The target is glutathione peroxidase from Agaricomycetes.

Target sequence: MAVKDTVETAIAGNTITIFSKTYCPYCRRAKALLKEEFPEAKTEILELDDMDEGSAIQDYLWEKTKQRSVPNIFINQKHVGGCDAVVALNSQGKLAELVASA

Starting minibinder: GDEIDLNPAERRERIRELMRMFRALARVARRFRRARRAGEPSPFLKRKVQTMAEDFIAIARYNRIYELIPLAEAVLAQ

Predicted complex (target, then binder):
Amino acid sequence: MAVKDTVETAIAGNTITIFSKTYCPYCRRAKALLKEEFPEAKTEILELDDMDEGSAIQDYLWEKTKQRSVPNIFINQKHVGGCDAVVALNSQGKLAELVASA
Amino acid sequence: GDEIDLNPAERRERIRELMRMFRALARVARRFRRARRAGEPSPFLKRKVQTMAEDFIAIARYNRIYELIPLAEAVLAQ
Repeated sequence: MAVKDTVETAIAGNTITIFSKTYCPYCRRAKALLKEEFPEAKTEILELDDMDEGSAIQDYLWEKTKQRSVPNIFINQKHVGGCDAVVALNSQGKLAELVASA
Repeated sequence: GDEIDLNPAERRERIRELMRMFRALARVARRFRRARRAGEPSPFLKRKVQTMAEDFIAIARYNRIYELIPLAEAVLAQ
């Protein structure tokens, strides 16, 4: 209940929502790419390894998206995926389209 | 299956990233052991150590840097 509210509020309230872990190099790469490409986009980053409910959030994200791994990225409420997905969409110009679609 | 081939420069960079992860894991493990010695073991820190070690091992396997896996296993054994 509280986990669902936390996740859905973050996704609904931001252009970019990144579920992340502070120590994960793929998370660092995704955060760097999104910050460089879309510095003006309203972004929330949830560092799950620093949250008591972090594991429960990953379980909820699995139920919601079928992806438990981090980074787990949403743009304008659409599930994009992880680091590889963001890199691929960016190289195709499609990431900018998602960010602009609000 | 999901493993990749790296050129030597890429491999060195991945090793540096994994060693950075390991140092972070070691720090959290020391915090957990310190709390345990003080009579206040932390289930949160125990779970974080376990998860960080699992993530380290998965990334090491993906990059075919198997020689670093024992580092994470040694932390879990403590």

All structures and outcomes here were predicted by computer, not measured.

The first design carried the binder edit Y62->R, which was predicted to stabilize the complex. On the binder's second helix, Y62 had only grazed target Y26. Arginine lay against that ring and formed a salt bridge with target D84, a charge pairing unavailable to tyrosine. This became the best design so far.

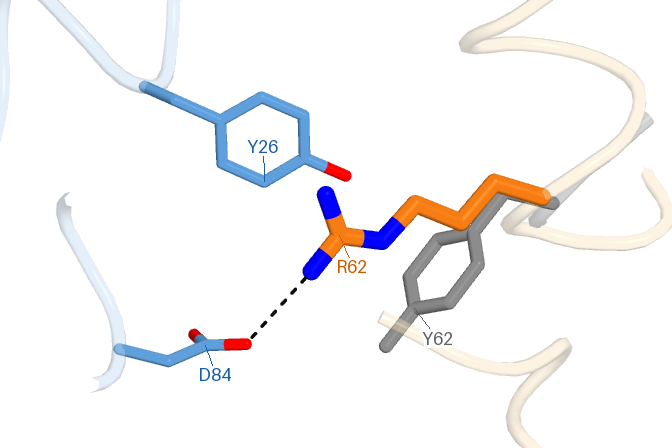
Y62->R beside target Y26 and D84, with the old side chain in gray, the new one in orange and target residues in blue. Dashes in these pictures mark polar contacts in a single prediction; a bond that most other predictions lack is treated as absent in the text.

The loop edit I4->V left predicted stability about the same. Neither side chain made lasting contact with the target, and I4 was retained.

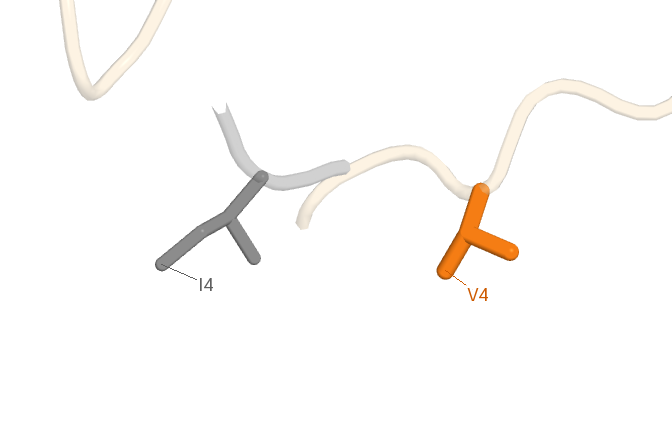
I4->V, with the old binder laid onto the new pose and no target residue near enough to draw.

Together, R14->P and K48->R were computed to be unfavorable. Proline removed a positive charge near target R29, but it sat in the first helix, which it may have strained. On the second helix, R48 kept lysine's salt bridges to target D49 and D50 but no longer nestled against D49. Either edit could have been responsible, and both were dropped.

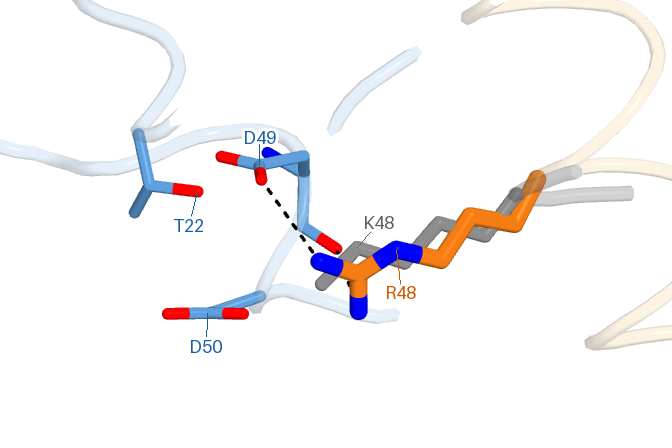
K48->R with target T22, D49 and D50.

Combining I59->S with R62->Y was predicted to destabilize the complex greatly, leaving no reliable binding pose. Since Y62 merely restored the starting residue, the further damage pointed to S59. Isoleucine had covered target P25 and Y26, a nonpolar patch that a small, polar serine would probably fill poorly. Neither edit was kept.

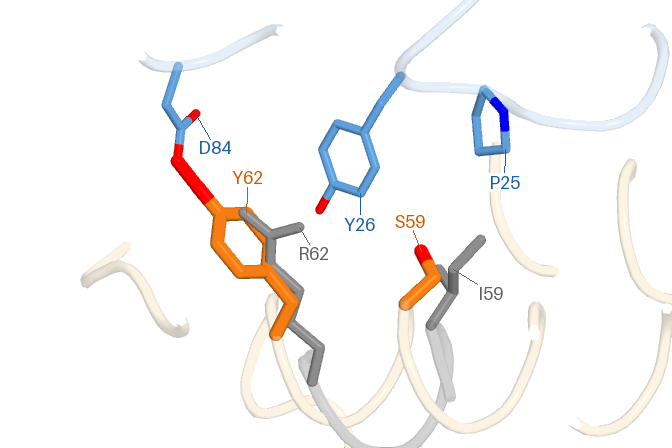
R62->Y and I59->S with target P25, Y26 and D84.

The pair D5->E and R14->M was computed to be favorable. Loop position 5 stayed clear of the target with either residue. At position 14, methionine replaced a likely repulsion from target R29 with packing against target Y26. That was the more plausible source of the gain, though it was not tested alone. Both edits entered the best design so far.

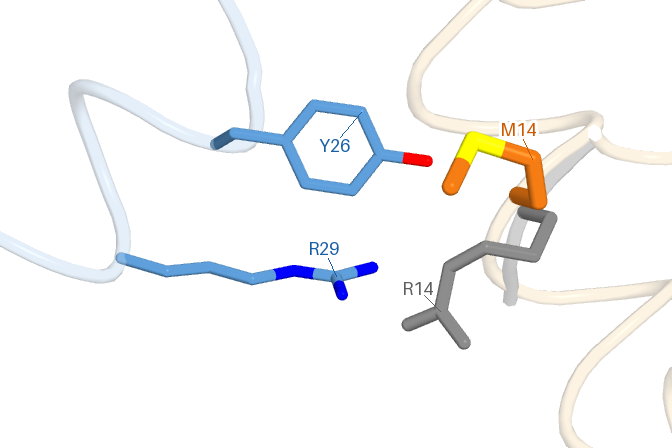
R14->M with target Y26 and R29.

With K48->R and D55->Y, the computed outcome was strongly unfavorable, and the binder could not be placed with confidence. On the second helix, D55 had formed a salt bridge with target K21 while hydrogen bonding to and resting against target Y23. Tyrosine lacks that charge and needs more room. An earlier design with R48 had still docked, casting more suspicion on Y55, but both edits were discarded.

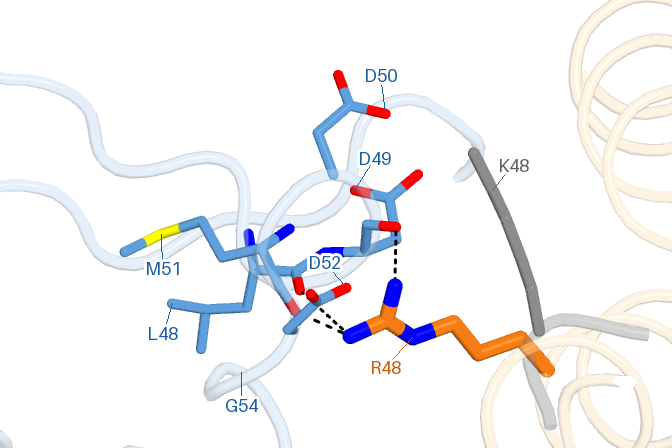
K48->R with the target segment from L48 to D52, and G54.

N7->S in a loop and A26->R in the first helix made no appreciable difference to the prediction. Neither position engaged the target before or after. Binder E17 lost its salt bridge to target R29 and binder F44 gained contact with target M51, but the best design so far stood.

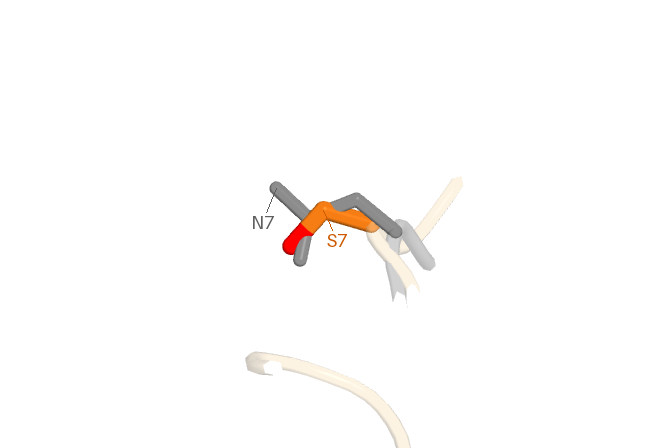
N7->S, with no target residue close enough to show.

A large destabilization was predicted for E17->Y with M52->F, and no dependable pose emerged. Binder E17, on the first helix, had lain against target P25 and paired with R29, while binder M52, on the second, had rested on target Y23. Rigid rings may have fitted poorly where flexible chains had sat. The effects could not be separated, and the pair was set aside.

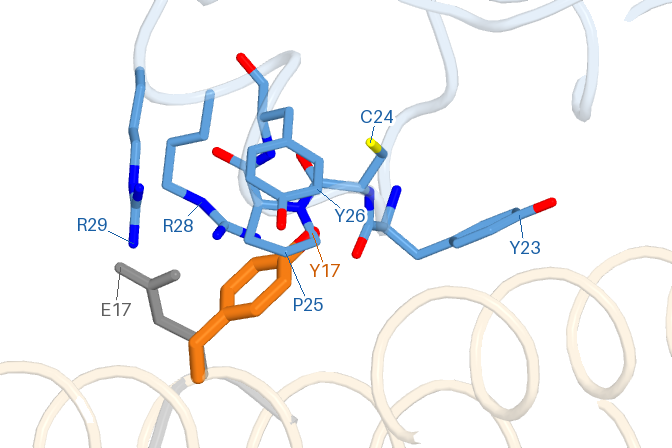
E17->Y with target Y23 through Y26, R28 and R29, the variant laid onto the earlier design's pose.

M21->Y and F44->E were jointly computed to be highly unfavorable. In the first helix, Y21 met target Y23 as methionine had. In the second, F44 had leaned on target D50 and D52, whereas glutamate brought a negative charge up to D52. Binder K48 also lost its hold on target D49, and binder I59 on target Y26. Repulsion from the acidic loop was a likely contributor, and neither edit was carried forward.

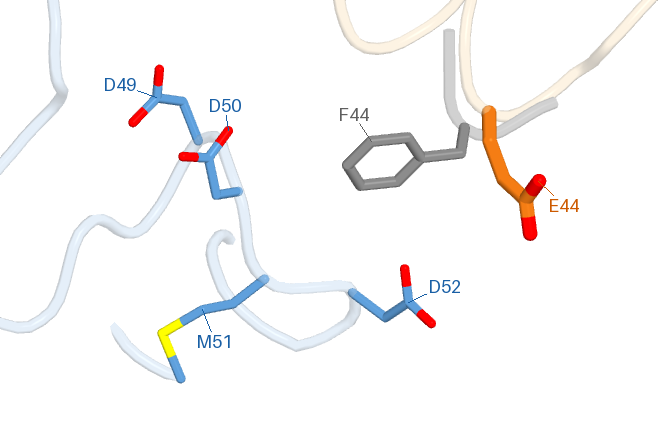
F44->E with target D49, D50, M51 and D52.

R20->L with K48->M was predicted to destabilize the complex severely. Leucine removed a positive charge near target R28, but also gave up arginine's packing against that residue. Uncharged M48 could not form the salt bridges to target D49 and D50, and binder F44 came away from D50 and D52. Losing both sets of contacts probably outweighed any relief from repulsion, so R20 and K48 stayed.

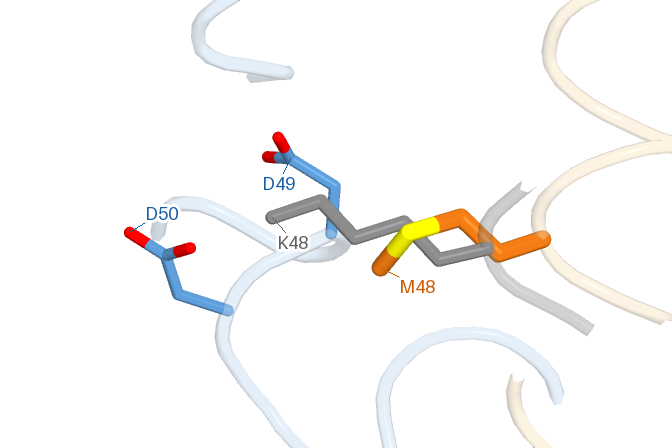
K48->M with target D49 and D50.

On its own, D55->E was computed to be unfavorable. Glutamate reproduced aspartate's interactions with target K21 and Y23, yet binder F44 lost contact with target D50 and D52, and binder E17 with target R29. Despite small new contacts elsewhere, the extra methylene may have nudged the binder out of its best fit. Aspartate was kept.

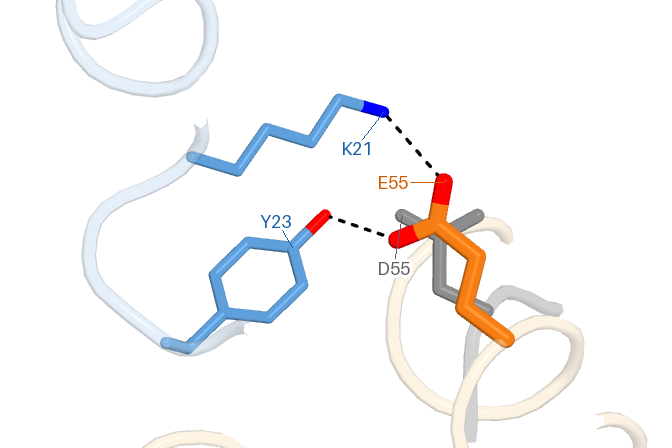
D55->E with target K21 and Y23.

The single edit N63->Y, on the second helix, was predicted to destabilize the complex markedly. Tyrosine preserved asparagine's hydrogen bond to target Y26 and added packing against it. However, binder I59 lost Y26, and the salt bridges from binder R62 to target D84 and from binder E17 to target R29 disappeared. The larger ring seemed to gain its contact at its neighbors' expense, and N63 remained.

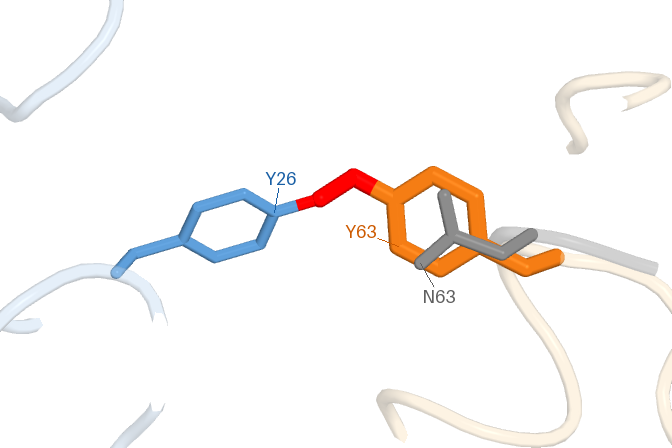
N63->Y with target Y26.

For E40->Q, the computed effect was essentially neutral. This loop position had no persistent target contact with or without its charge. Binder F44 picked up contact with target M51, but the edit was not adopted.

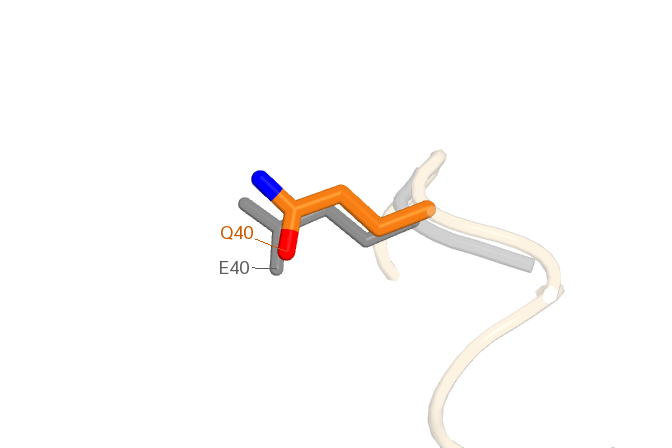
E40->Q, with no target residue within drawing range.

A26->R, this time with T51->E, was predicted to stabilize the complex. Binder position 26 again stayed off the interface. On the second helix, T51 had only brushed target K21 and Y23, whereas the longer, negative glutamate formed a salt bridge with K21, joining binder D55. Because R26 had appeared in a neutral design, E51 was the likelier cause. Both edits were carried into the best design so far.

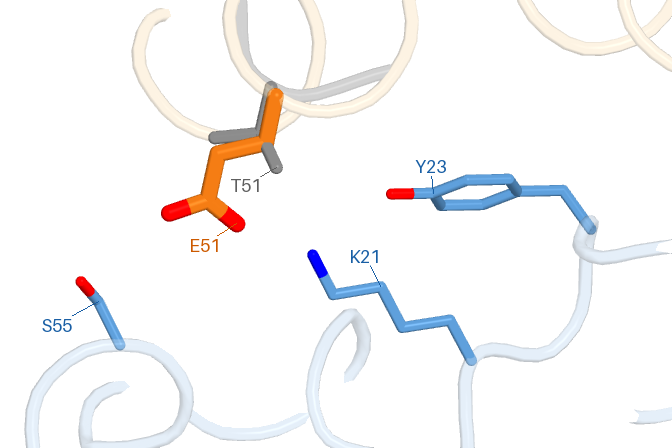
T51->E with target K21, Y23 and S55.

Making E17->K and E51->I together was computed to be very unfavorable. K17 lost the contact with target P25, perhaps repelled by the nearby target arginines, and I51 gave up the salt bridge to target K21. The binder shifted, and its R20 no longer lay against target R28. Both glutamates were retained.

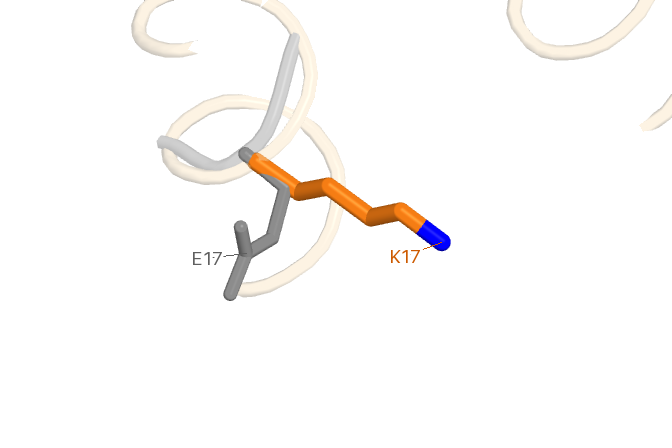
E17->K, with the old binder laid onto the new pose and no target residue near enough to draw.

A steep loss of stability was predicted for E17->Y with R20->Y. Y17 still met target P25, but Y20 only skimmed target Y23 and R28. Although binder R47 gained a salt bridge to target D52, binder F44, E51 and I59 lost contacts with target D52, K21 and P25, respectively. The new rings on the first helix may have disturbed the seating of the second, and neither was kept.

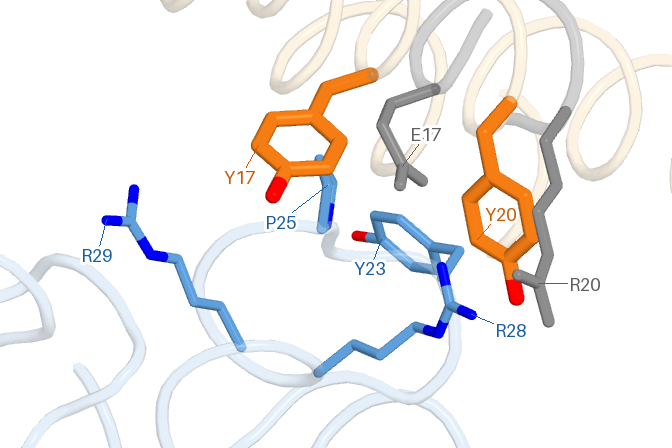
E17->Y and R20->Y with target Y23, P25, R28 and R29.

R47->Q and N63->L, both on the second helix, were computed to be unfavorable as a pair. R47 had hydrogen bonded to the backbone of target D52, while the shorter glutamine only grazed target S55. Leucine had no polar group to maintain the hydrogen bond from N63 to target Y26. Either loss could have mattered, and both edits were dropped.

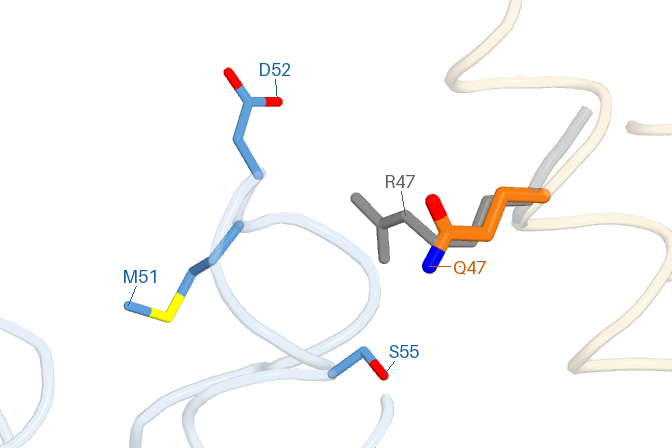
R47->Q with target M51, D52 and S55.

The best design overall combined Y62->R, D5->E, R14->M, A26->R and T51->E. It had a confidently modelled interface and was predicted to form a far more stable complex than the starting binder.

Final sequence: GDEIELNPAERREMIRELMRMFRALRRVARRFRRARRAGEPSPFLKRKVQEMAEDFIAIARRNRIYELIPLAEAVLAQ

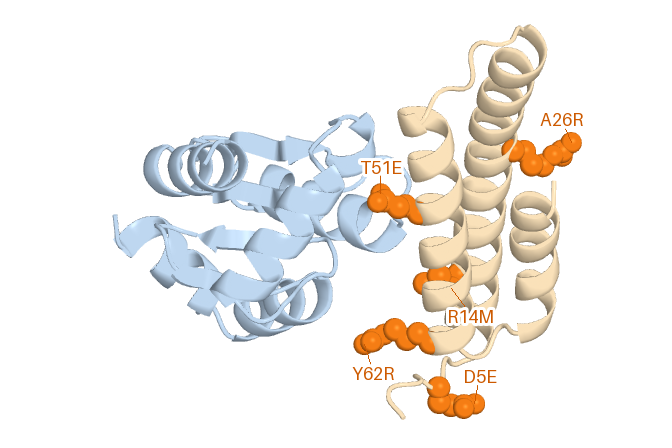
The final complex, with the target in pale blue, the binder in pale orange and side chains that differ from the start as orange spheres.

Against this target, the predictions favored a nonpolar center bordered by matching charges. Binder M21 and M52 covered target Y23, I59 covered P25 and Y26, and M14 also lay against Y26, with N63 supplying a compact hydrogen-bonding partner. Target K21 was best met by acids at binder positions 51 and 55, with aspartate preferred at 55, and target D84 by arginine at 62. Along the target's acidic stretch of D49, D50 and D52, the favored set was K48 for salt bridges, F44 for packing and R47 for a backbone hydrogen bond. Binder E17 and R20 rested against target P25 and R28, and no design that replaced them improved.

The predictions argued against serine at 59, glutamate at 55 and tyrosine at 63. With less certainty, since these edits came in pairs, they also disfavored an acid at 44, loss of charge at 48 or 51, proline at 14, and new aromatic rings at 17, 20, 52 or 55. Edits away from the interface appeared to matter little.